# A helical minibinder against an ArsR family regulator

The starting design was an 86-residue minibinder that laid two helices against a DNA-binding transcriptional regulator of the ArsR family, from the Terrabacteria group. Every structure and binding outcome described here was computed, not measured.

Target sequence: MREQARKIAELMGQLANENRLLILCALLEKPMTVGELAGTVPGISGPALSQHLQKLRAGQLVQAQKEGQFVRYSIKDERLYALMALLKKEYCGETAL

Starting design: SSSEEILDAAPHFIEGLRLFARHRDAPPDEREALRAAFREFLEKLGAFIDAELSGASPEEIRRAYREFRRAARVFQATVEEIERRN

Predicted starting complex, target first:
């Protein structure tokens, strides 16, 4: 129980930020490079975006893969993907998955 | 215990996310109030979680939890006001 509660706390801590929520919503559409995320998630500076991605990666919520000269981010935890898909449904109206 | 507070916070957090998403398109003046209350809600949640994960004293953790719950109530009240007007 205490270990599971700690894992829940770490997840909520990652999600308790508007910018990280927006980044995760974007990655639910498709895996994206940093350039694509910067164009999709308005109002986030390049350095702030990098810091949020580092936090999300350290928390095992997203993963990074090299594709030539670019790095592509994607959702790593499939259970988070299902939770965020539910929230995206509410966020985007009734567009079902 | 702190585990019980974490488990109690989760449903409040999820409900907060749902309420914000449902009303993100409120009129401009109401939208500003909604976003400010939501930001405060997230900030207080983050502070509570940081206190838990850093191993703060039980008194510090309880204080941070109470502040989170207060921010959650302010956010809920903001949503209810928007719903009453629309």
């Amino acid at each position: 129980m205490r270990e599971q509660a700690r894992k829940i706390a770490e997840l909520m801590g990652q999600l308790a930020n508007e910018n990280r929520l927006l980044i995760l919503c974007a990655l639910l559409e498709k895996p994206m490079t940093v350039g694509e995320l910067a164009g999709t998630v308005p109002g986030i500076s390049g350095p702030a975006l990098s810091q949020h991605l580092q936090k999300l990666r350290a928390g095992q919520l997203v993963q990074a893969q090299k594709e030539g000269q670019f790095v592509r981010y994607s959702i790593k935890d499939e259970r988070l993907y299902a939770l965020m898909a539910l929230l995206k449904k509410e966020y985007c109206g009734e567009t079902a998955l | 215990s702190s585990s019980e507070e974490i488990l109690d916070a989760a449903p409040h957090f999820i409900e907060g996310l749902r309420l914000f998403a449902r009303h993100r398109d409120a009129p401009p003046d109401e939208r500003e109030a909604l976003r400010a209350a939501f930001r405060e809600f997230l900030e207080k949640l983050g502070a509570f979680i940081d206190a838990e994960l850093s191993g703060a004293s039980p008194e510090e953790i309880r204080r941070a939890y109470r502040e989170f719950r207060r921010a959650a109530r302010v956010f809920q009240a903001t949503v209810e006001e928007i719903e009453r007007r629309n």

On binder helix 1, Ile6, Ala9 and Phe13 covered the target's first helix from Ala5 to Leu15, while Leu17 and Ala21 reached target Leu87, Glu90 and Tyr91. On helix 2, Leu42, Leu45, Ile49 and Leu53 ran along the target from Glu18 back to Arg6, and Arg39 formed a salt bridge with target Glu18.

## Helix 1 and its neighbours on helix 2

The first candidate, S3E+I6V, was predicted to bind better than the start. Ser3 had only grazed the target, whereas the longer Glu3 lay against target Met1 and Ala5. Val6 kept target Ala9 but gave up isoleucine's contacts with Ala5 and Ile8. Neither change could be credited alone, and both entered the current lead.

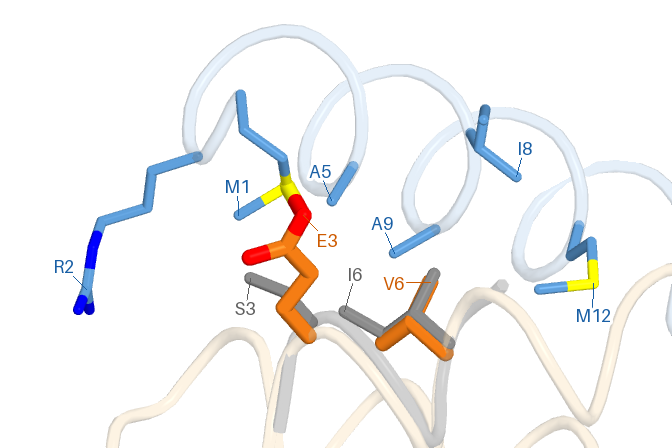
S3E+I6V near target Met1, Ala5 and Ala9, with old side chains gray, new ones orange and target residues blue. In every panel, a dashed line is a polar contact in that particular model; the description keeps to bonds found in a majority of the models.

A21F+F38L was predicted to bind far worse. Ala21 had nestled against target Glu90 and Tyr91, and Phe38 had brushed Tyr91. Neither replacement held a lasting contact, and binder Arg24 lost its hydrogen bond to the Tyr91 backbone. A ring at 21 may have been too bulky, though F38L could have contributed.

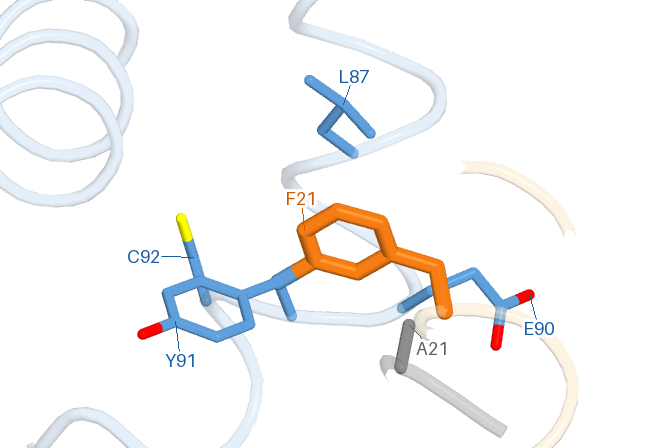
A21F near target Leu87, Glu90 and Tyr91.

With F13W, predicted binding was also much worse. Phe13 had rested on target Met12 and Leu15, but the tryptophan variant could not be placed reliably. The larger indole probably did not fit this hydrophobic patch.

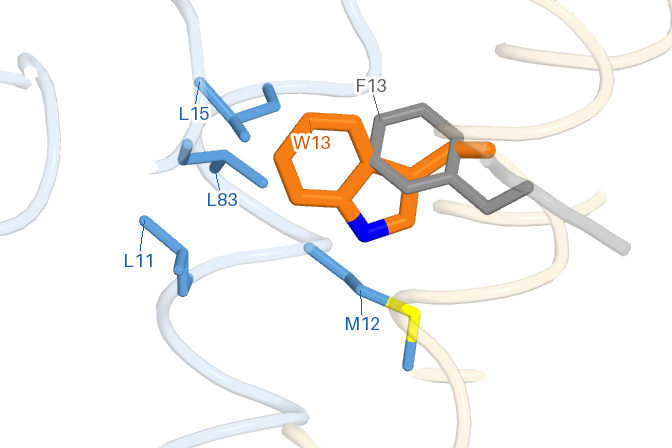
F13W, overlaid on the earlier pose, near target Met12 and Leu15.

L17E+F38L+L42V was expected to bind far worse, and its position on the target was uncertain. It put a charge where Leu17 had met target Leu87, removed the Phe38 ring, and shortened Leu42, which had spanned target Ala16, Asn17 and Glu18. Any of these could have been responsible.

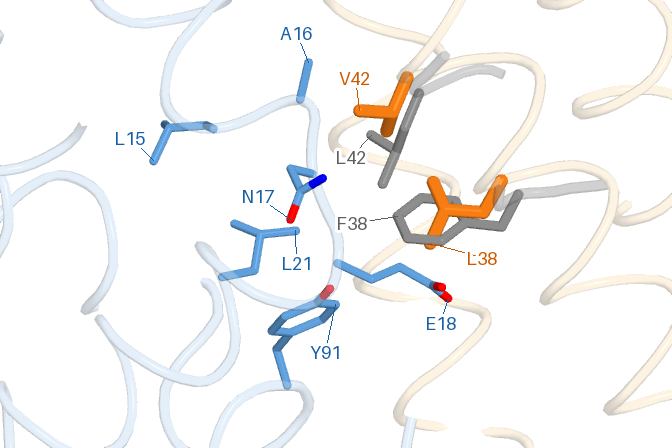
L42V and F38L, overlaid on the earlier pose, near target Ala16, Glu18 and Tyr91.

E3G was predicted to bind worse. Glycine lost the hold on target Met1 and only skimmed Ala5 and Ala9. Binder Ser1, Val6 and Leu7 gained contacts, but binder Ala9 and Phe13 left target Met12, and Ala21 left Tyr91. The glutamate side chain apparently helped keep the helix seated.

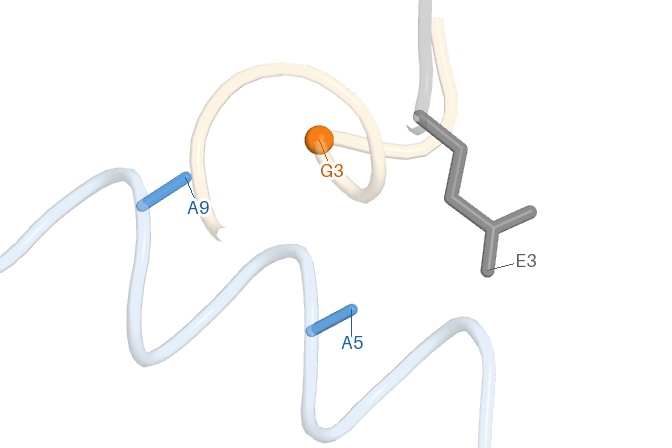
E3G near target Ala5 and Ala9, with the old binder overlaid on the new pose.

For L7I+F20I+L42V, the prediction was far worse binding, with no dependable placement. Leu7 had lightly touched target Ile8, Phe20 had lain against Tyr91, and Leu42 against Ala16 through Glu18. All the replacements were β-branched, which suits helices less well, but their effects could not be separated.

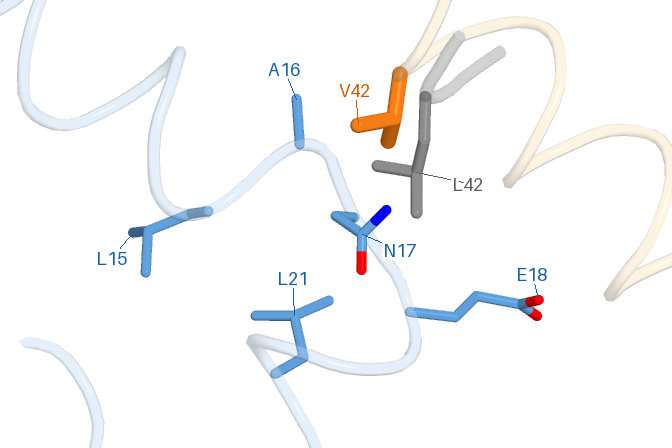
L42V, overlaid on the earlier pose, near target Ala16, Asn17 and Glu18.

F13Q was predicted to bind much worse. Glutamine offered a polar amide where the ring had covered target Met12 and Leu15, and no convincing complex emerged. Together with the tryptophan result, this suggested that the site required both nonpolar character and the right size.

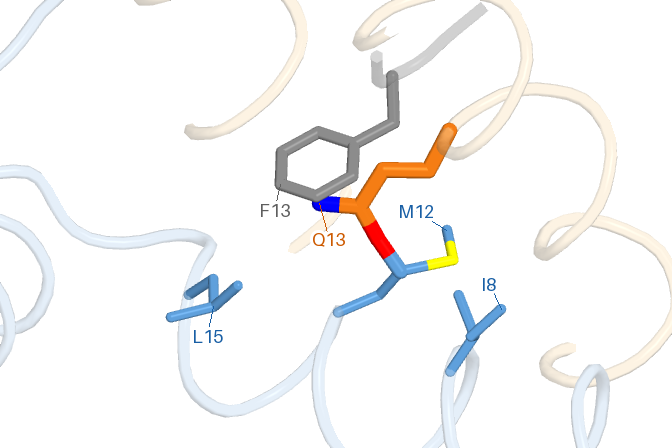
F13Q near target Ile8, Met12 and Leu15.

## Along helix 2

R35I was predicted to bind worse. Arg35 had only just reached target Glu18, and isoleucine made no steady contact. Binder Arg24 gained target Glu90, but Leu42 lost Asn17 and Glu18, and Ala21 lost Tyr91. A polar side chain may have suited this acidic neighbourhood better.

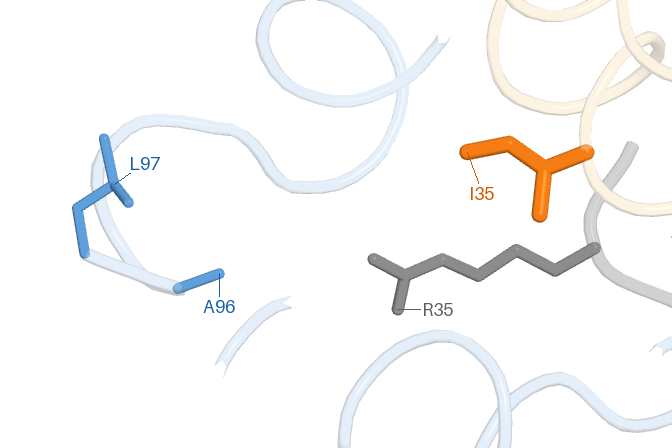
R35I near target Ala96 and Leu97.

Predicted binding was far worse with L42A. A methyl group presumably could not fill the space leucine had occupied against target Ala16, Asn17 and Glu18, and the binder found no reliable seat. This single change showed the importance of Leu42, although it did not settle valine's part in the earlier combinations.

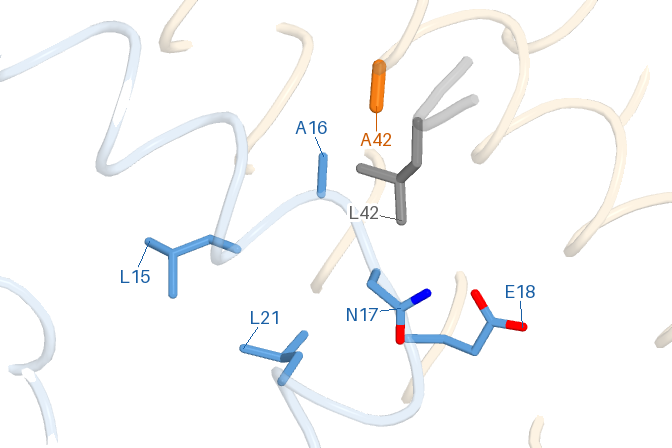
L42A near target Ala16, Asn17 and Glu18.

I49T was predicted to bind better and joined the current lead. Threonine met the same target residues as isoleucine: Ala9, Met12 and Gly13. Elsewhere, Val6 gained target Ile8, while binder Ala10, Leu17 and Arg24 lost contacts. A smaller side chain might have sat more comfortably over alanine and glycine, but the contacts did not clearly explain the gain.

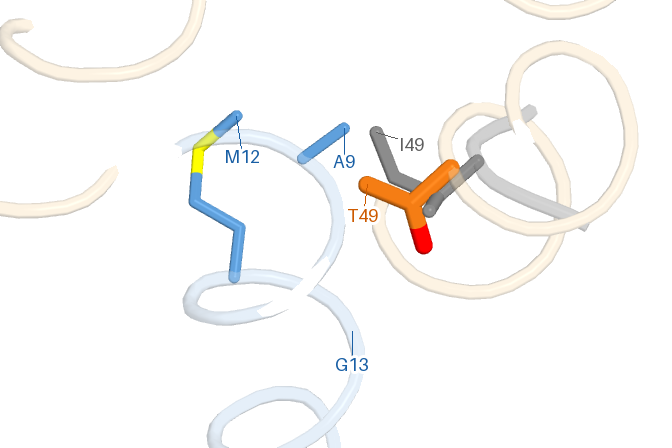
I49T against target Ala9, Met12 and Gly13.

## Helix 1 against the target's first helix

L7Q was predicted to bind far worse, leaving the binder's placement in doubt. Leu7 had made only glancing contact with target Met1 and Ile8, too little to explain so large an effect. Its nonpolar side chain may also have supported the binder's own fold.

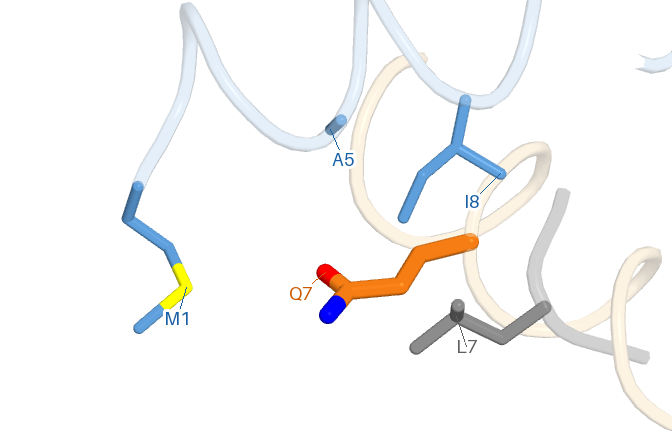
L7Q near target Met1, Ala5 and Ile8.

F13W, tried on the lead that now carried Thr49, was again expected to bind much worse. Phenylalanine's fit against target Met12 and Leu15 gave way to an unreliable model, so the smaller residue at 49 had evidently not made tryptophan acceptable.

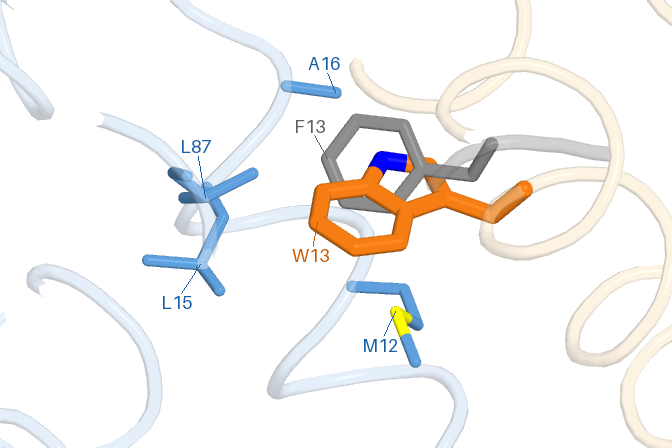
F13W near target Met12, Leu15 and Leu87.

## The end of helix 1, the loop and the acidic edge

A21G was predicted to bind better and was carried forward. Alanine had pressed on target Tyr91, whereas glycine merely brushed Glu90 and Tyr91. Meanwhile, binder Leu17 gained target Leu21 and Leu87. Removing the methyl group probably let the helix settle closer, outweighing glycine's usual cost to helix stability.

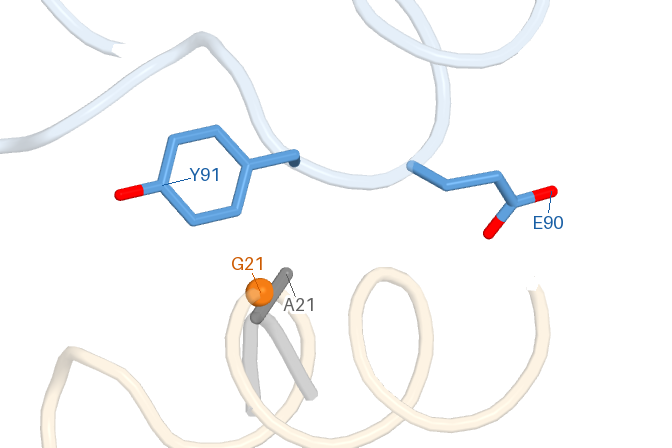
A21G near target Glu90 and Tyr91.

R22K left predicted binding about the same and was not kept. Arg22 had scarcely reached target Glu90, and lysine had no regular partner, as might be expected of a peripheral position.

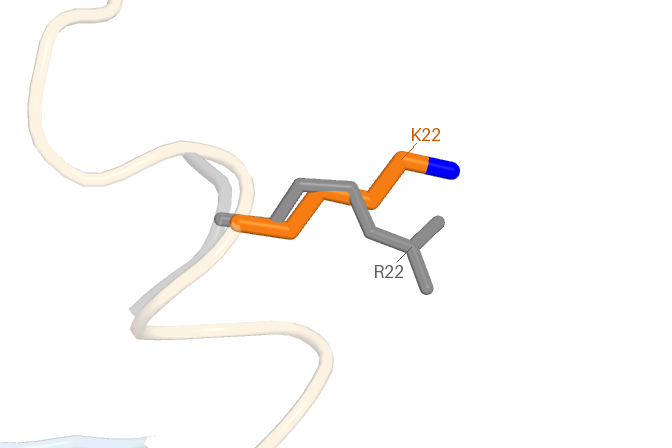
R22K, with no target residue close enough to be drawn.

F20V+R35H likewise made little difference to predicted binding, so the current lead stood. Valine still touched target Tyr91, and histidine replaced Arg35's salt bridge to target Glu18 with a hydrogen bond, although Leu42 lost target Leu21. Keeping both partners may explain why the pair was tolerated.

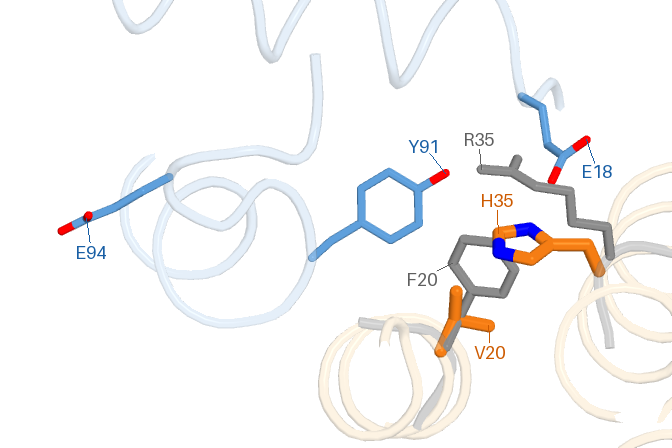
F20V+R35H near target Glu18, Tyr91 and Glu94.

L17F was predicted to bind about as well as the current lead and was not adopted. The ring kept target Leu21 and Tyr91 and exchanged Leu87 for Leu86. Binder Arg31 gained a salt bridge to target Glu94 as Arg35 lost its own to Glu18, and Arg24 switched backbone partners. These trades seemed to cancel out.

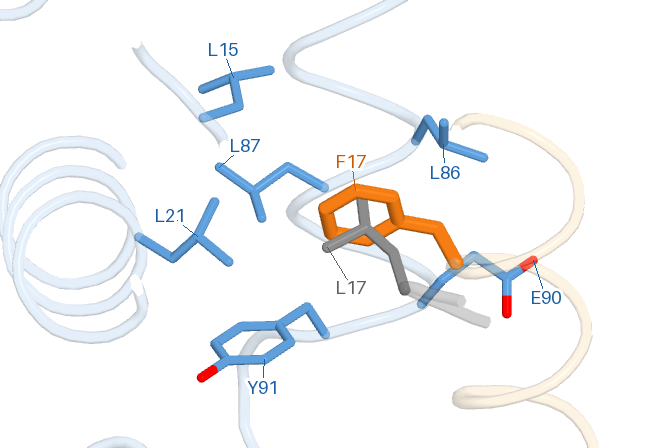
L17F near target Leu21, Leu86, Leu87 and Tyr91.

R22K+R24Y+R39N was predicted to bind better and became the current lead. Arg24 had hydrogen-bonded to the backbone of target Tyr91, whereas Tyr24 lay across Glu90, Tyr91 and Glu94 and hydrogen-bonded to Glu94. Asn39 replaced the salt bridge to target Glu18 with close contact and a hydrogen bond, and Lys22 only grazed target Lys88. Since R22K alone had been neutral, the other changes were the likelier contributors, though neither was isolated.

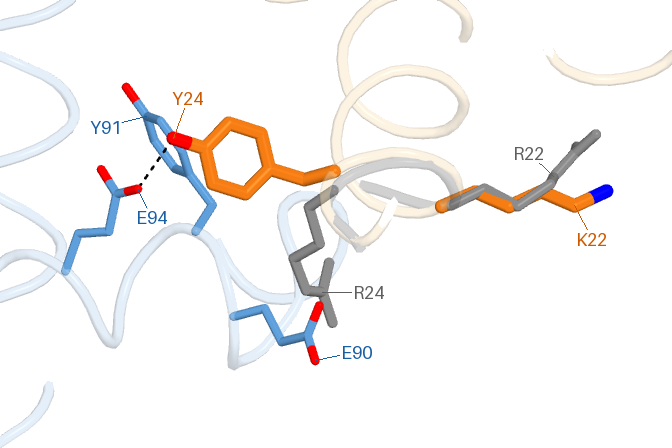
R24Y and R22K near target Glu90, Tyr91 and Glu94, with the old binder overlaid on the new pose.

G21D+K22D+L45W was predicted to bind far worse and gave no trustworthy arrangement. Gly21 and Lys22 had skimmed the target around Leu86 to Lys88, and Leu45 had rested on target Met12 and Ala16. Added negative charge near the target's glutamates, crowding at 21 or tryptophan's bulk could each have interfered.

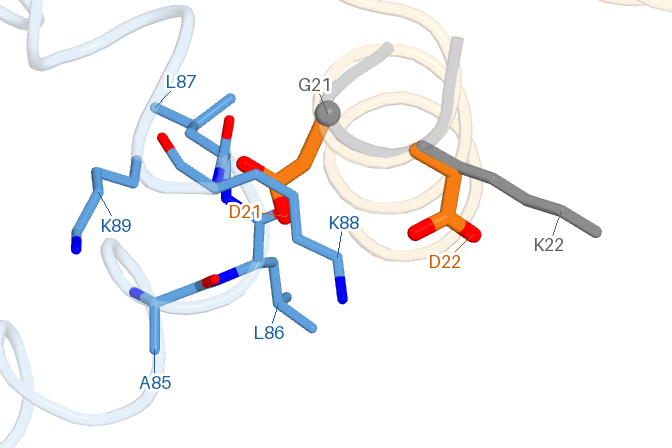
G21D and K22D, overlaid on the earlier pose, near target Leu86, Leu87 and Lys88.

## The whole interface

The best design carried S3E+I6V+A21G+R22K+R24Y+R39N+I49T. It was predicted to bind far better than the start, with a confidently modelled interface.

Final design: SSEEEVLDAAPHFIEGLRLFGKHYDAPPDEREALRAAFNEFLEKLGAFTDAELSGASPEEIRRAYREFRRAARVFQATVEEIERRN

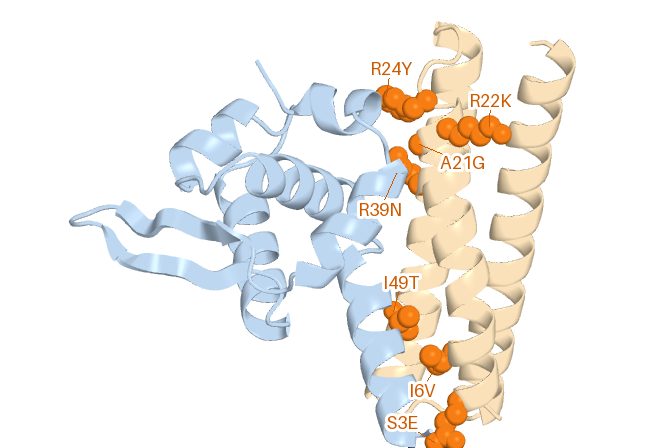
The final complex, with the target pale blue, the binder pale orange and side chains that differ from the start as orange spheres.

The predictions favored a nonpolar core: binder Phe13 on target Met12 and Leu15, Leu42 on Ala16 and Asn17, and Leu7 beside the target's N-terminus. Leu45 and Leu53 also lined the interface but were never changed alone. Position 17 accepted leucine or phenylalanine against the target's hydrophobic residues. Small side chains were preferred at close approaches, namely glycine at 21 and threonine at 49.

At the edges, the predictions favored glutamate over glycine at 3, and polar partners for target Glu18 and Glu94: Arg35 and, as part of a combined change, Tyr24 and Asn39. They argued against tryptophan or glutamine at 13, alanine at 42, glutamine at 7 and isoleucine at 35. Less certainly, since these came only in combinations, they also disfavored bulk or charge at 21, glutamate at 17 and tryptophan at 45.